Shaping a minibinder against DNA polymerase III subunit chi

The target was the chi subunit of DNA polymerase III, part of the bacterial replication machinery, from a Porticoccaceae bacterium. The site lay along a helix and the strands and loop beside it.

Target sequence: MTRIDFKKFNNNEVCISGFIYNFIKSNYLRKNPVLCLVPSEEIKEKISNILWTQEPASFLPHSTSRTKELINISDKPEPLDHSNLLINFNEKSCDWFSRFDSVTEIIISDPTNIKAKQKSYTHYKRFGYEVAFEDLTVINS

The binder was a helical protein of 64 residues.

Starting sequence: MSIAEEILEEILEDNKHFFKAFLEQYRSAEEEGDEERMEKSIEAFMEFLEMLLEEFEERLEENQ

The two are predicted to dock like this:
């Protein structure tokens, strides 16, 4: 049964970049395929650049094409034959989420995004899925 | 516990993180002086409350 996990960030690009890199890297090392859905070509390029440059001597092989690879980053609402981990940067949940073992919904500190993600959270709960929420807005004042 | 009380408790528990998220988003906008984001936050929060009211009404009807 698909596990749903919401992860909330502030709008600090460094914190988001570090998390995404480590999250995808850990799955890559375990040979767990990752599909990362993004809302635009711009965001696709940003995430691809994170995977390329986050560590000085490191490169995570990935594809932004529609051909399935171990790590795919896509701005199209298609599963690309993935069924393991979906990372969803889109505001709306995917109708085909249930084909995945795990779905990670990304919440940023933006009122439109928060509202859309709340709708998705309620939707998953109503369908009886186990839904977790992790607040990653690290606050050390 | 009445059925209405059970439904309300569930709605509050399921959405506690989003109440916090809207509050934190508004505070962040206020600290930055971002009046547009403050206004959008209020609008989004009002819509969120409307959705919770609708959910509460639906669940009450389902249990009658």
């Amino acid at each position: 049964m698909t596990r749903i996990d919401f992860k909330k960030f502030n709008n600090n690009e460094v914190c988001i970049s570090g998390f995404i890199y480590n999250f995808i890297k850990s799955n890559y090392l375990r040979k767990n395929p990752v599909l990362c859905l993004v809302p635009s070509e711009e965001i696709k390029e940003k995430i691809s650049n994170i995977l390329w440059t986050q560590e000085p001597a490191s490169f995570l092989p990935h594809s932004t094409s529609r051909t399935k690879e171990l790590i795919n980053i896509s701005d199209k609402p298609e599963p690309l034959d993935h069924s393991n981990l979906l990372i969803n940067f889109n505001e709306k949940s995917c109708d085909w989420f249930s084909r995945f073992d795990s779905v990670t919904e990304i919440i940023i500190s933006d009122p439109t995004n928060i509202k859309a993600k709340q709708k998705s959270y309620t939707h998953y709960k109503r369908f009886g899925y186990e839904v977790a929420f992790e607040d990653l807005t690290v606050i050390n004042s | 516990m009445s059925i209405a009380e059970e439904i309300l408790e569930e709605i509050l528990e399921d959405n506690k993180h989003f109440f916090k998220a809207f509050l934190e988003q508004y505070r962040s906008a206020e600290e930055e002086g971002d009046e547009e984001r403050m206004e959008k936050s209020i609008e989004a929060f009002m819509e969120f409350l409307e959705m919770l009211l609708e959910e509460f009404e639906e669940r009450l009807e389902e249990n009658q």

The target's helix presented P111, I114, K115, K117, Q118, K119, Y121, T122, K125 and R126. Its strands added K8, I107, F133 and D135, and its loop added S109 and D110. Every structure and outcome here was a computational prediction, untested in the laboratory.

Each design was built from, and compared with, the best one so far, called the working design. Substitutions always refer to the binder, and the residues they touched belong to the target.

The first design was F18M+A21R+A44P. F18 had lain against I107, K117, Q118, Y121 and F133, A21 against K8 and I114, and A44 against P111 and K115. The predicted effect was negative, and the binder could not be placed reliably. Proline tends to disrupt helices, and arginine may have been unwelcome near K8.

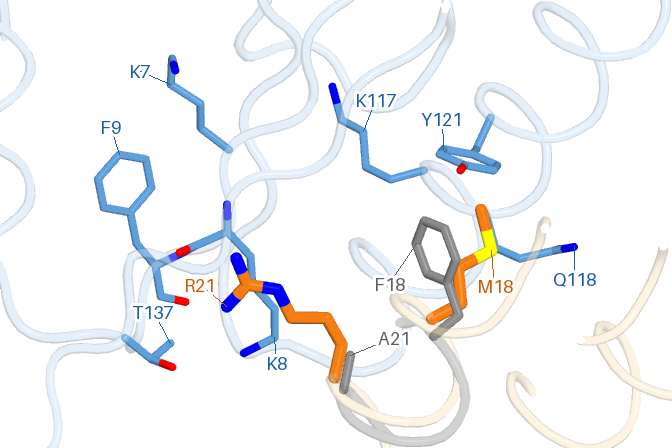
F18M+A21R overlaid on the earlier pose near K8, Q118 and Y121, with old side chains gray, new ones orange and target residues blue. Here and below, any dashes link polar atoms that lie close in one sampled model; the text goes by what most predictions agree on, which may be fewer bonds.

F18M+A21Q+E24D changed the same phenylalanine and the alanine beside I114, along with E24, which had formed a salt bridge with K8 while sitting near the like-charged D135. It ranked worse, with no dependable binding mode. Losing the ring and adding a polar group beside I114 could both have weakened hydrophobic packing.

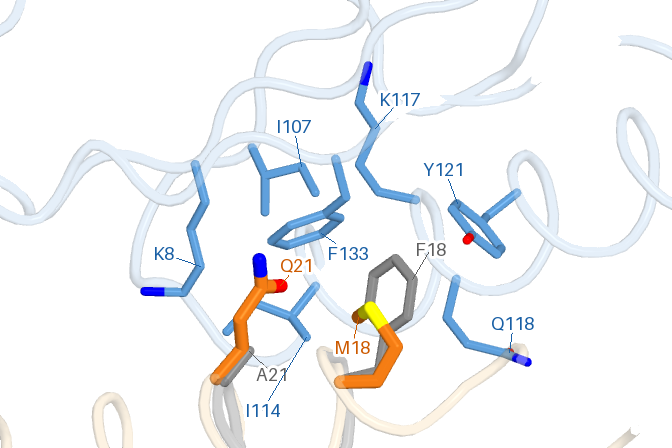
F18M+A21Q overlaid on the earlier pose near I107, I114 and F133.

In D14A+E24K+Q25A, the two original acids had paired with K125 and K8 respectively, and Q25 had rested on S109, D110, P111 and I114. The combination was predicted to diminish binding. Its position on the target was uncertain, perhaps because it gave up ion pairs and loop packing together.

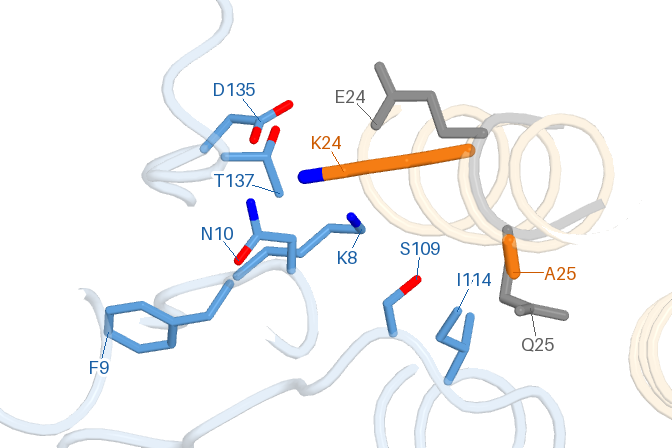
Q25A+E24K overlaid on the earlier pose near K8, S109 and D135.

N15K+K40H+A44M altered a hydrogen bond partner of Q118, a lysine resting on P111, and the alanine facing P111 and K115. This design ranked worse and gave no trustworthy complex. Methionine may have crowded a space suited to alanine, though the other substitutions could equally have been responsible.

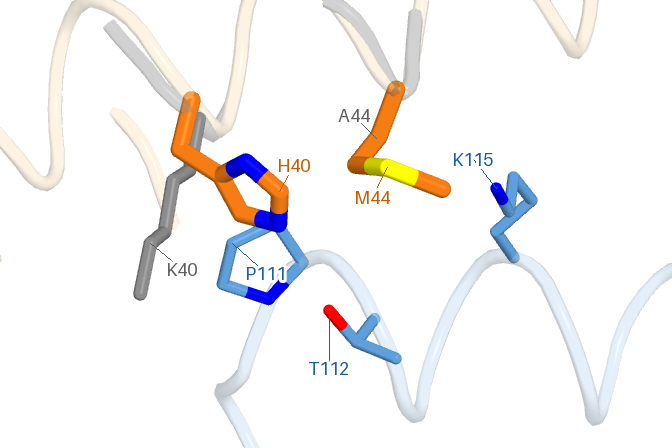
A44M+K40H overlaid on the earlier pose near P111 and K115.

Next came A21V+Q25E, at the alanine touching K8 and I114 and the glutamine lying over the loop. The predicted effect was strongly positive, and this became the working design. V21 kept the alanine's contacts and reached F133, while E25 retained the loop packing and added a hydrogen bond to S109. Elsewhere, F18 gained I114 and F22 shifted from K115 to Q118, while the N15 hydrogen bond and the E24 salt bridge disappeared. Fuller hydrophobic packing and a better loop contact plausibly outweighed those losses.

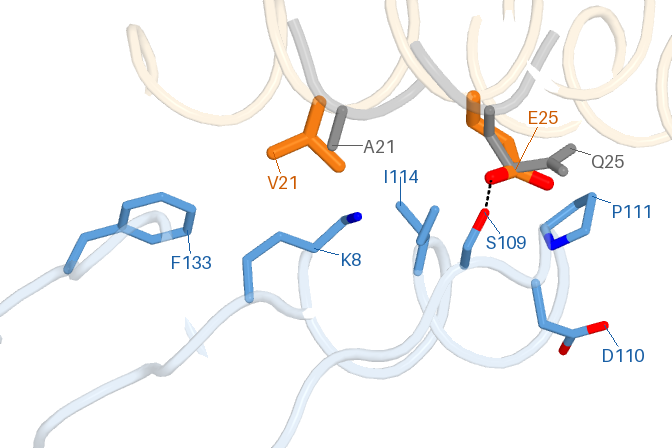
Q25E+A21V with target residues S109, I114 and F133.

D14T+E47R+F48D replaced an acid paired with K125, another paired with K115 and K119, and a phenylalanine lying on Q118. It was predicted to be severely damaging, and no reliable arrangement emerged. Removing those salt bridges and pointing arginine at lysines probably suited this basic helix poorly.

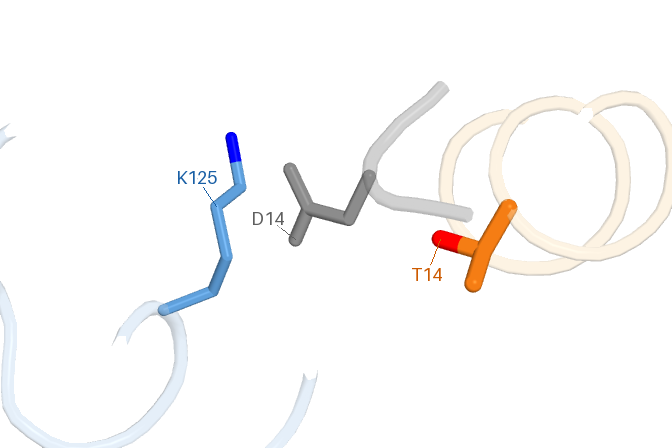
D14T overlaid on the earlier pose beside K125.

F18K+F22N+A44W involved the ring nestled among I107, I114, Y121 and F133, the neighboring ring on I114 and Q118, and the alanine against K115. The design ranked far worse, with its docking unresolved. Polar side chains likely served the hydrophobic patch badly, and tryptophan may have been too bulky.

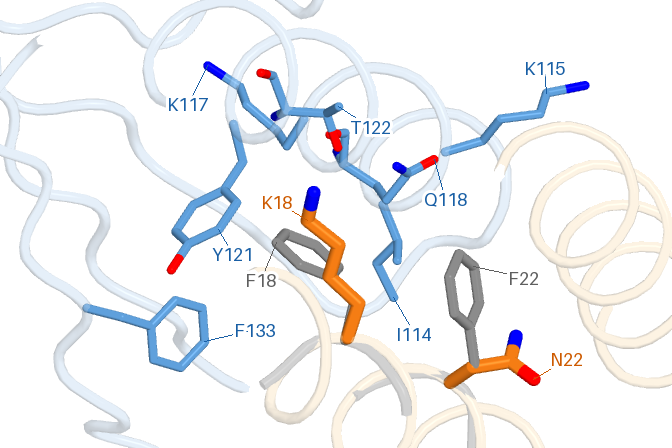
F18K+F22N overlaid on the earlier pose near I114, Q118 and Y121.

With F18Y+F48L, both starting rings had touched Q118, and F18 had also covered the hydrophobic patch. The predicted effect was strongly negative, leaving no credible pose. These were chemically mild substitutions, which suggested a demanding fit at one or both positions.

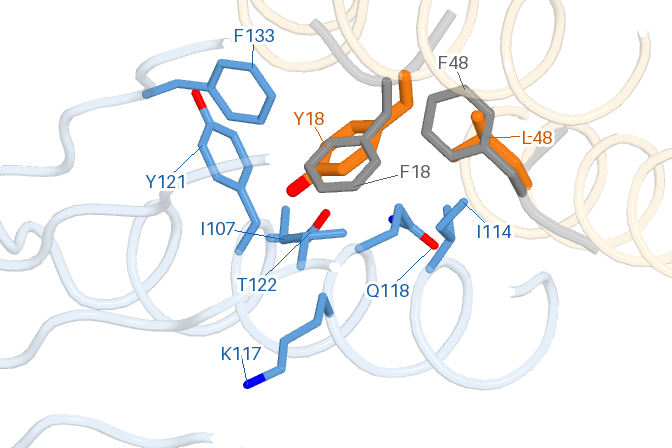
F18Y+F48L overlaid on the earlier pose near I107, Q118 and F133.

F18Y+E25G combined that tyrosine with a change to the glutamate hydrogen-bonded to S109. It was predicted to diminish binding greatly, and again the placement was unclear. The tyrosine hydroxyl may have lacked room or a partner, but glycine also removed the loop-facing side chain and could have loosened the helix.

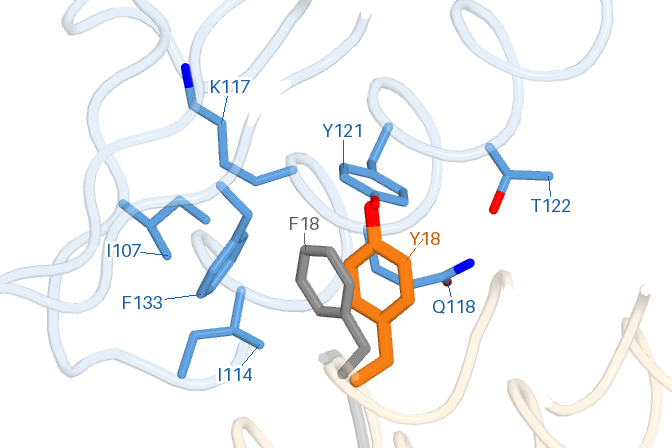
F18Y overlaid on the earlier pose near I107, Y121 and F133.

In S41N+F48E, the serine had only grazed P111, whereas the phenylalanine had packed against Q118. This pair ranked far worse and yielded no convincing complex. Since S41 had offered so little contact, loss of the ring was the likelier cause.

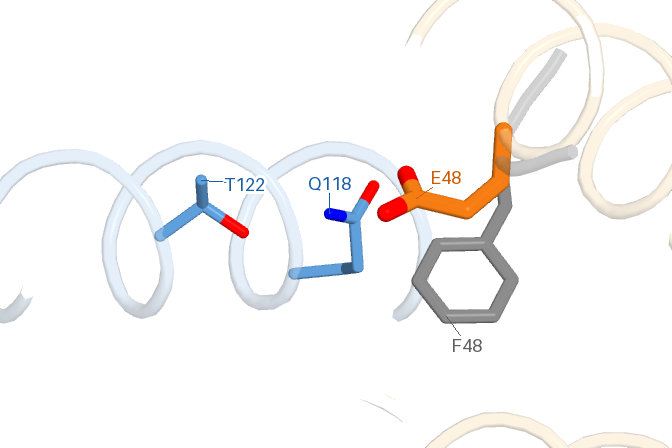
F48E overlaid on the earlier pose near Q118 and T122.

A44D+F48H changed the residues resting on K115 and Q118. The prediction was sharply negative, with no secure orientation on the target. Aspartate might in principle pair with K115, but the space between the helices seemed to prefer nonpolar side chains.

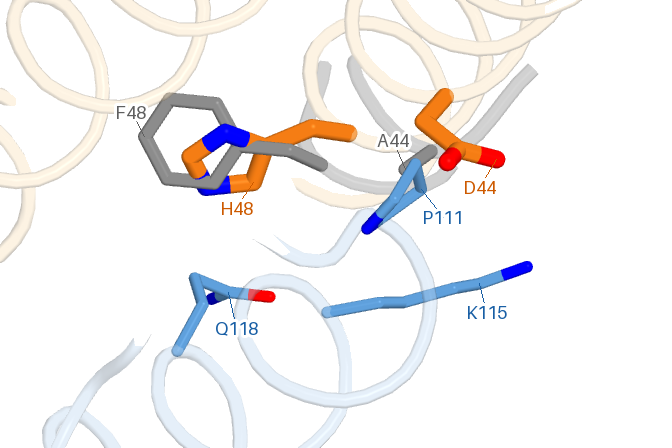
A44D+F48H with target residues P111, K115 and Q118.

H17N+K40A+M51E acted on a histidine touching F133, the lysine on P111, and a methionine against Q118 and T122. It was predicted to be tolerated, ranking about level, and was not carried forward. N17 and A40 kept their partners, and E51 formed salt bridges with K115 and K119. However, E47 lost its bridge to K115 and A44 its packing there, so gains and losses may have canceled.

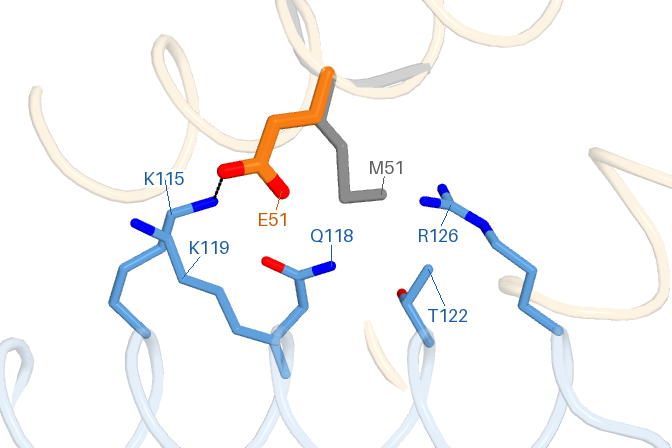
M51E with target residues K115, Q118 and K119.

H17M+E24D returned to the histidine on F133 and to the glutamate near D135. The pair was predicted to be advantageous and became the working design. M17 reached Y121 as well as F133, although F18 lost touch with I114 and K117. D24 remained close to the like charge of D135. Methionine's flexible, nonpolar chain across the aromatic rings was the more apparent explanation, though it was never tried alone.

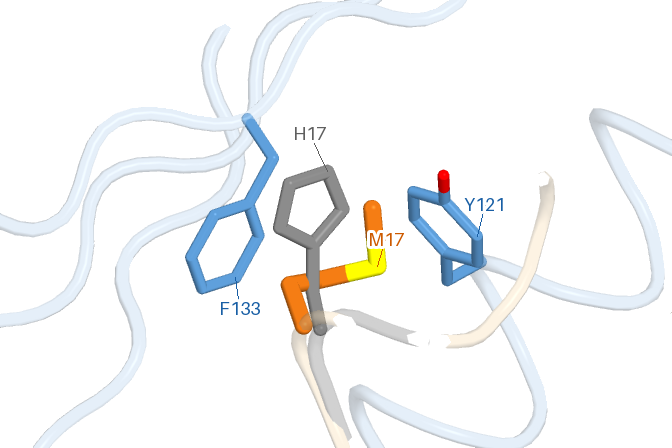
H17M with target residues Y121 and F133.

In N15H+F22Y+E55I, N15 had only brushed Y121 and T122, F22 had packed on I114 and Q118, and E55 had scarcely reached T122. The substitutions were predicted to boost binding greatly, giving a new working design. H15 packed against Y121 and T122 and hydrogen-bonded to T122. Y22 kept its ring contacts and added a hydrogen bond to Q118, and I55 lay against R126. Hydrogen bonds from E25 and R37 to S109 were lost, as was the bridge from E47 to K119. The gain probably came from fuller coverage of the target helix, with no single substitution separable from the rest.

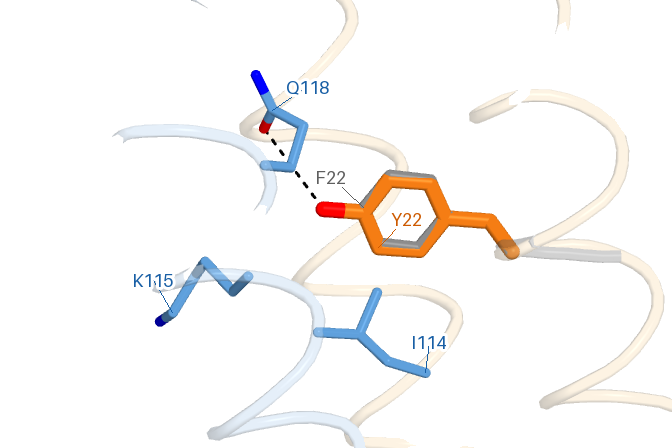
F22Y with target residues I114, K115 and Q118.

D14W+K20Y replaced two charged residues, the aspartate paired with K125 and the lysine paired with D135. It ranked worse. W14 preserved a backbone hydrogen bond to Y121 and packed on K125 and R126, but Y20 found no stable partner. The added aromatic surface apparently did not repay the lost salt bridges.

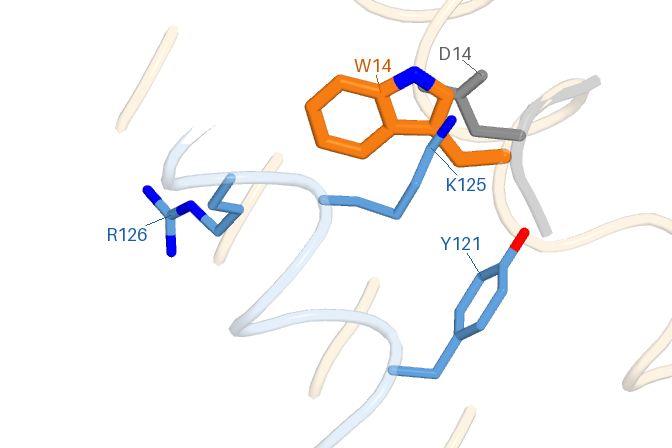
D14W with target residues Y121, K125 and R126.

For M17G+R37K+M51E, the original M17 had covered Y121 and F133, R37 had touched P111, and M51 had packed on K119 and T122. The predicted effect was strongly negative. G17 hardly reached F133, while K37 stayed on P111. E51 touched T122 and hydrogen-bonded to Q118, without its earlier salt bridges. Since M51E had appeared in a tolerated design, glycine was the leading suspect, both for lost packing and for its poor fit in helices.

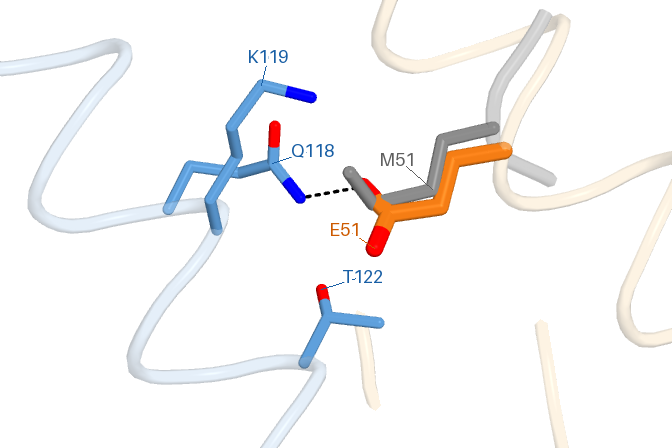
M51E with target residues Q118, K119 and T122.

F18M+I55V changed the ring contacting I107, Q118, Y121 and F133 and the isoleucine on R126. It was predicted to diminish binding. V55 still touched R126, whereas M18 kept Q118 and Y121 but lost I107 and F133. Methionine seemed unable to fill the patch as the ring had.

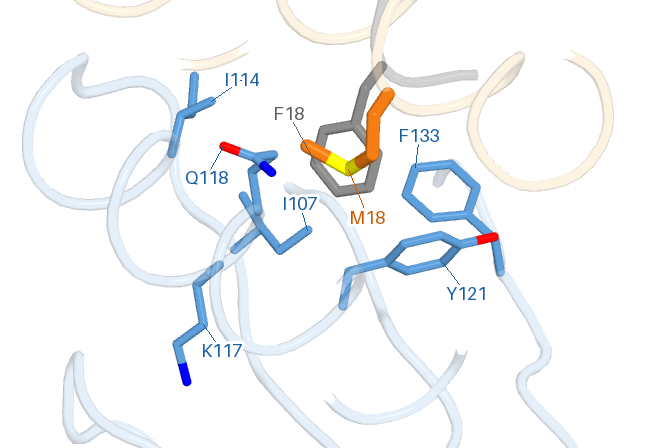
F18M with target residues I107, Y121 and F133.

The best design overall therefore carried N15H+H17M+A21V+F22Y+E24D+Q25E+E55I. It ranked far better than the start, and its interface was predicted with confidence.

Final sequence: MSIAEEILEEILEDHKMFFKVYLDEYRSAEEEGDEERMEKSIEAFMEFLEMLLEIFEERLEENQ

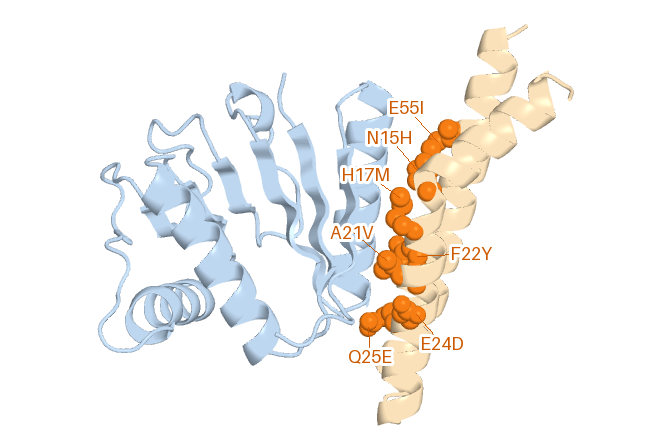
The final complex, with the target pale blue, the binder pale orange and side chains differing from the start as orange spheres.

For this target, the predictions favored nonpolar coverage of I107, I114, Y121 and F133, supplied by the binder's F18, the longer, flexible M17 and the compact V21. Beside that core, they favored rings that could both pack and hydrogen-bond, with H15 at the target's T122 and Y22 at its Q118. The binder's second helix contributed a small A44, an aromatic F48 and hydrophobic M51 and I55, and its E25 covered the loop. Around the edges, the preferred designs kept complementary charges, with binder D14, E47 and E58 facing K125, K115 and R126, and binder K20 facing D135.

The predictions argued against replacing F18 or F48, putting bulk or charge at binder position 44, introducing glycine or proline into the helices, and trading edge salt bridges for aromatic surface. Because substitutions always came in groups, these preferences were inferred from patterns across designs and remained uncertain for any single residue.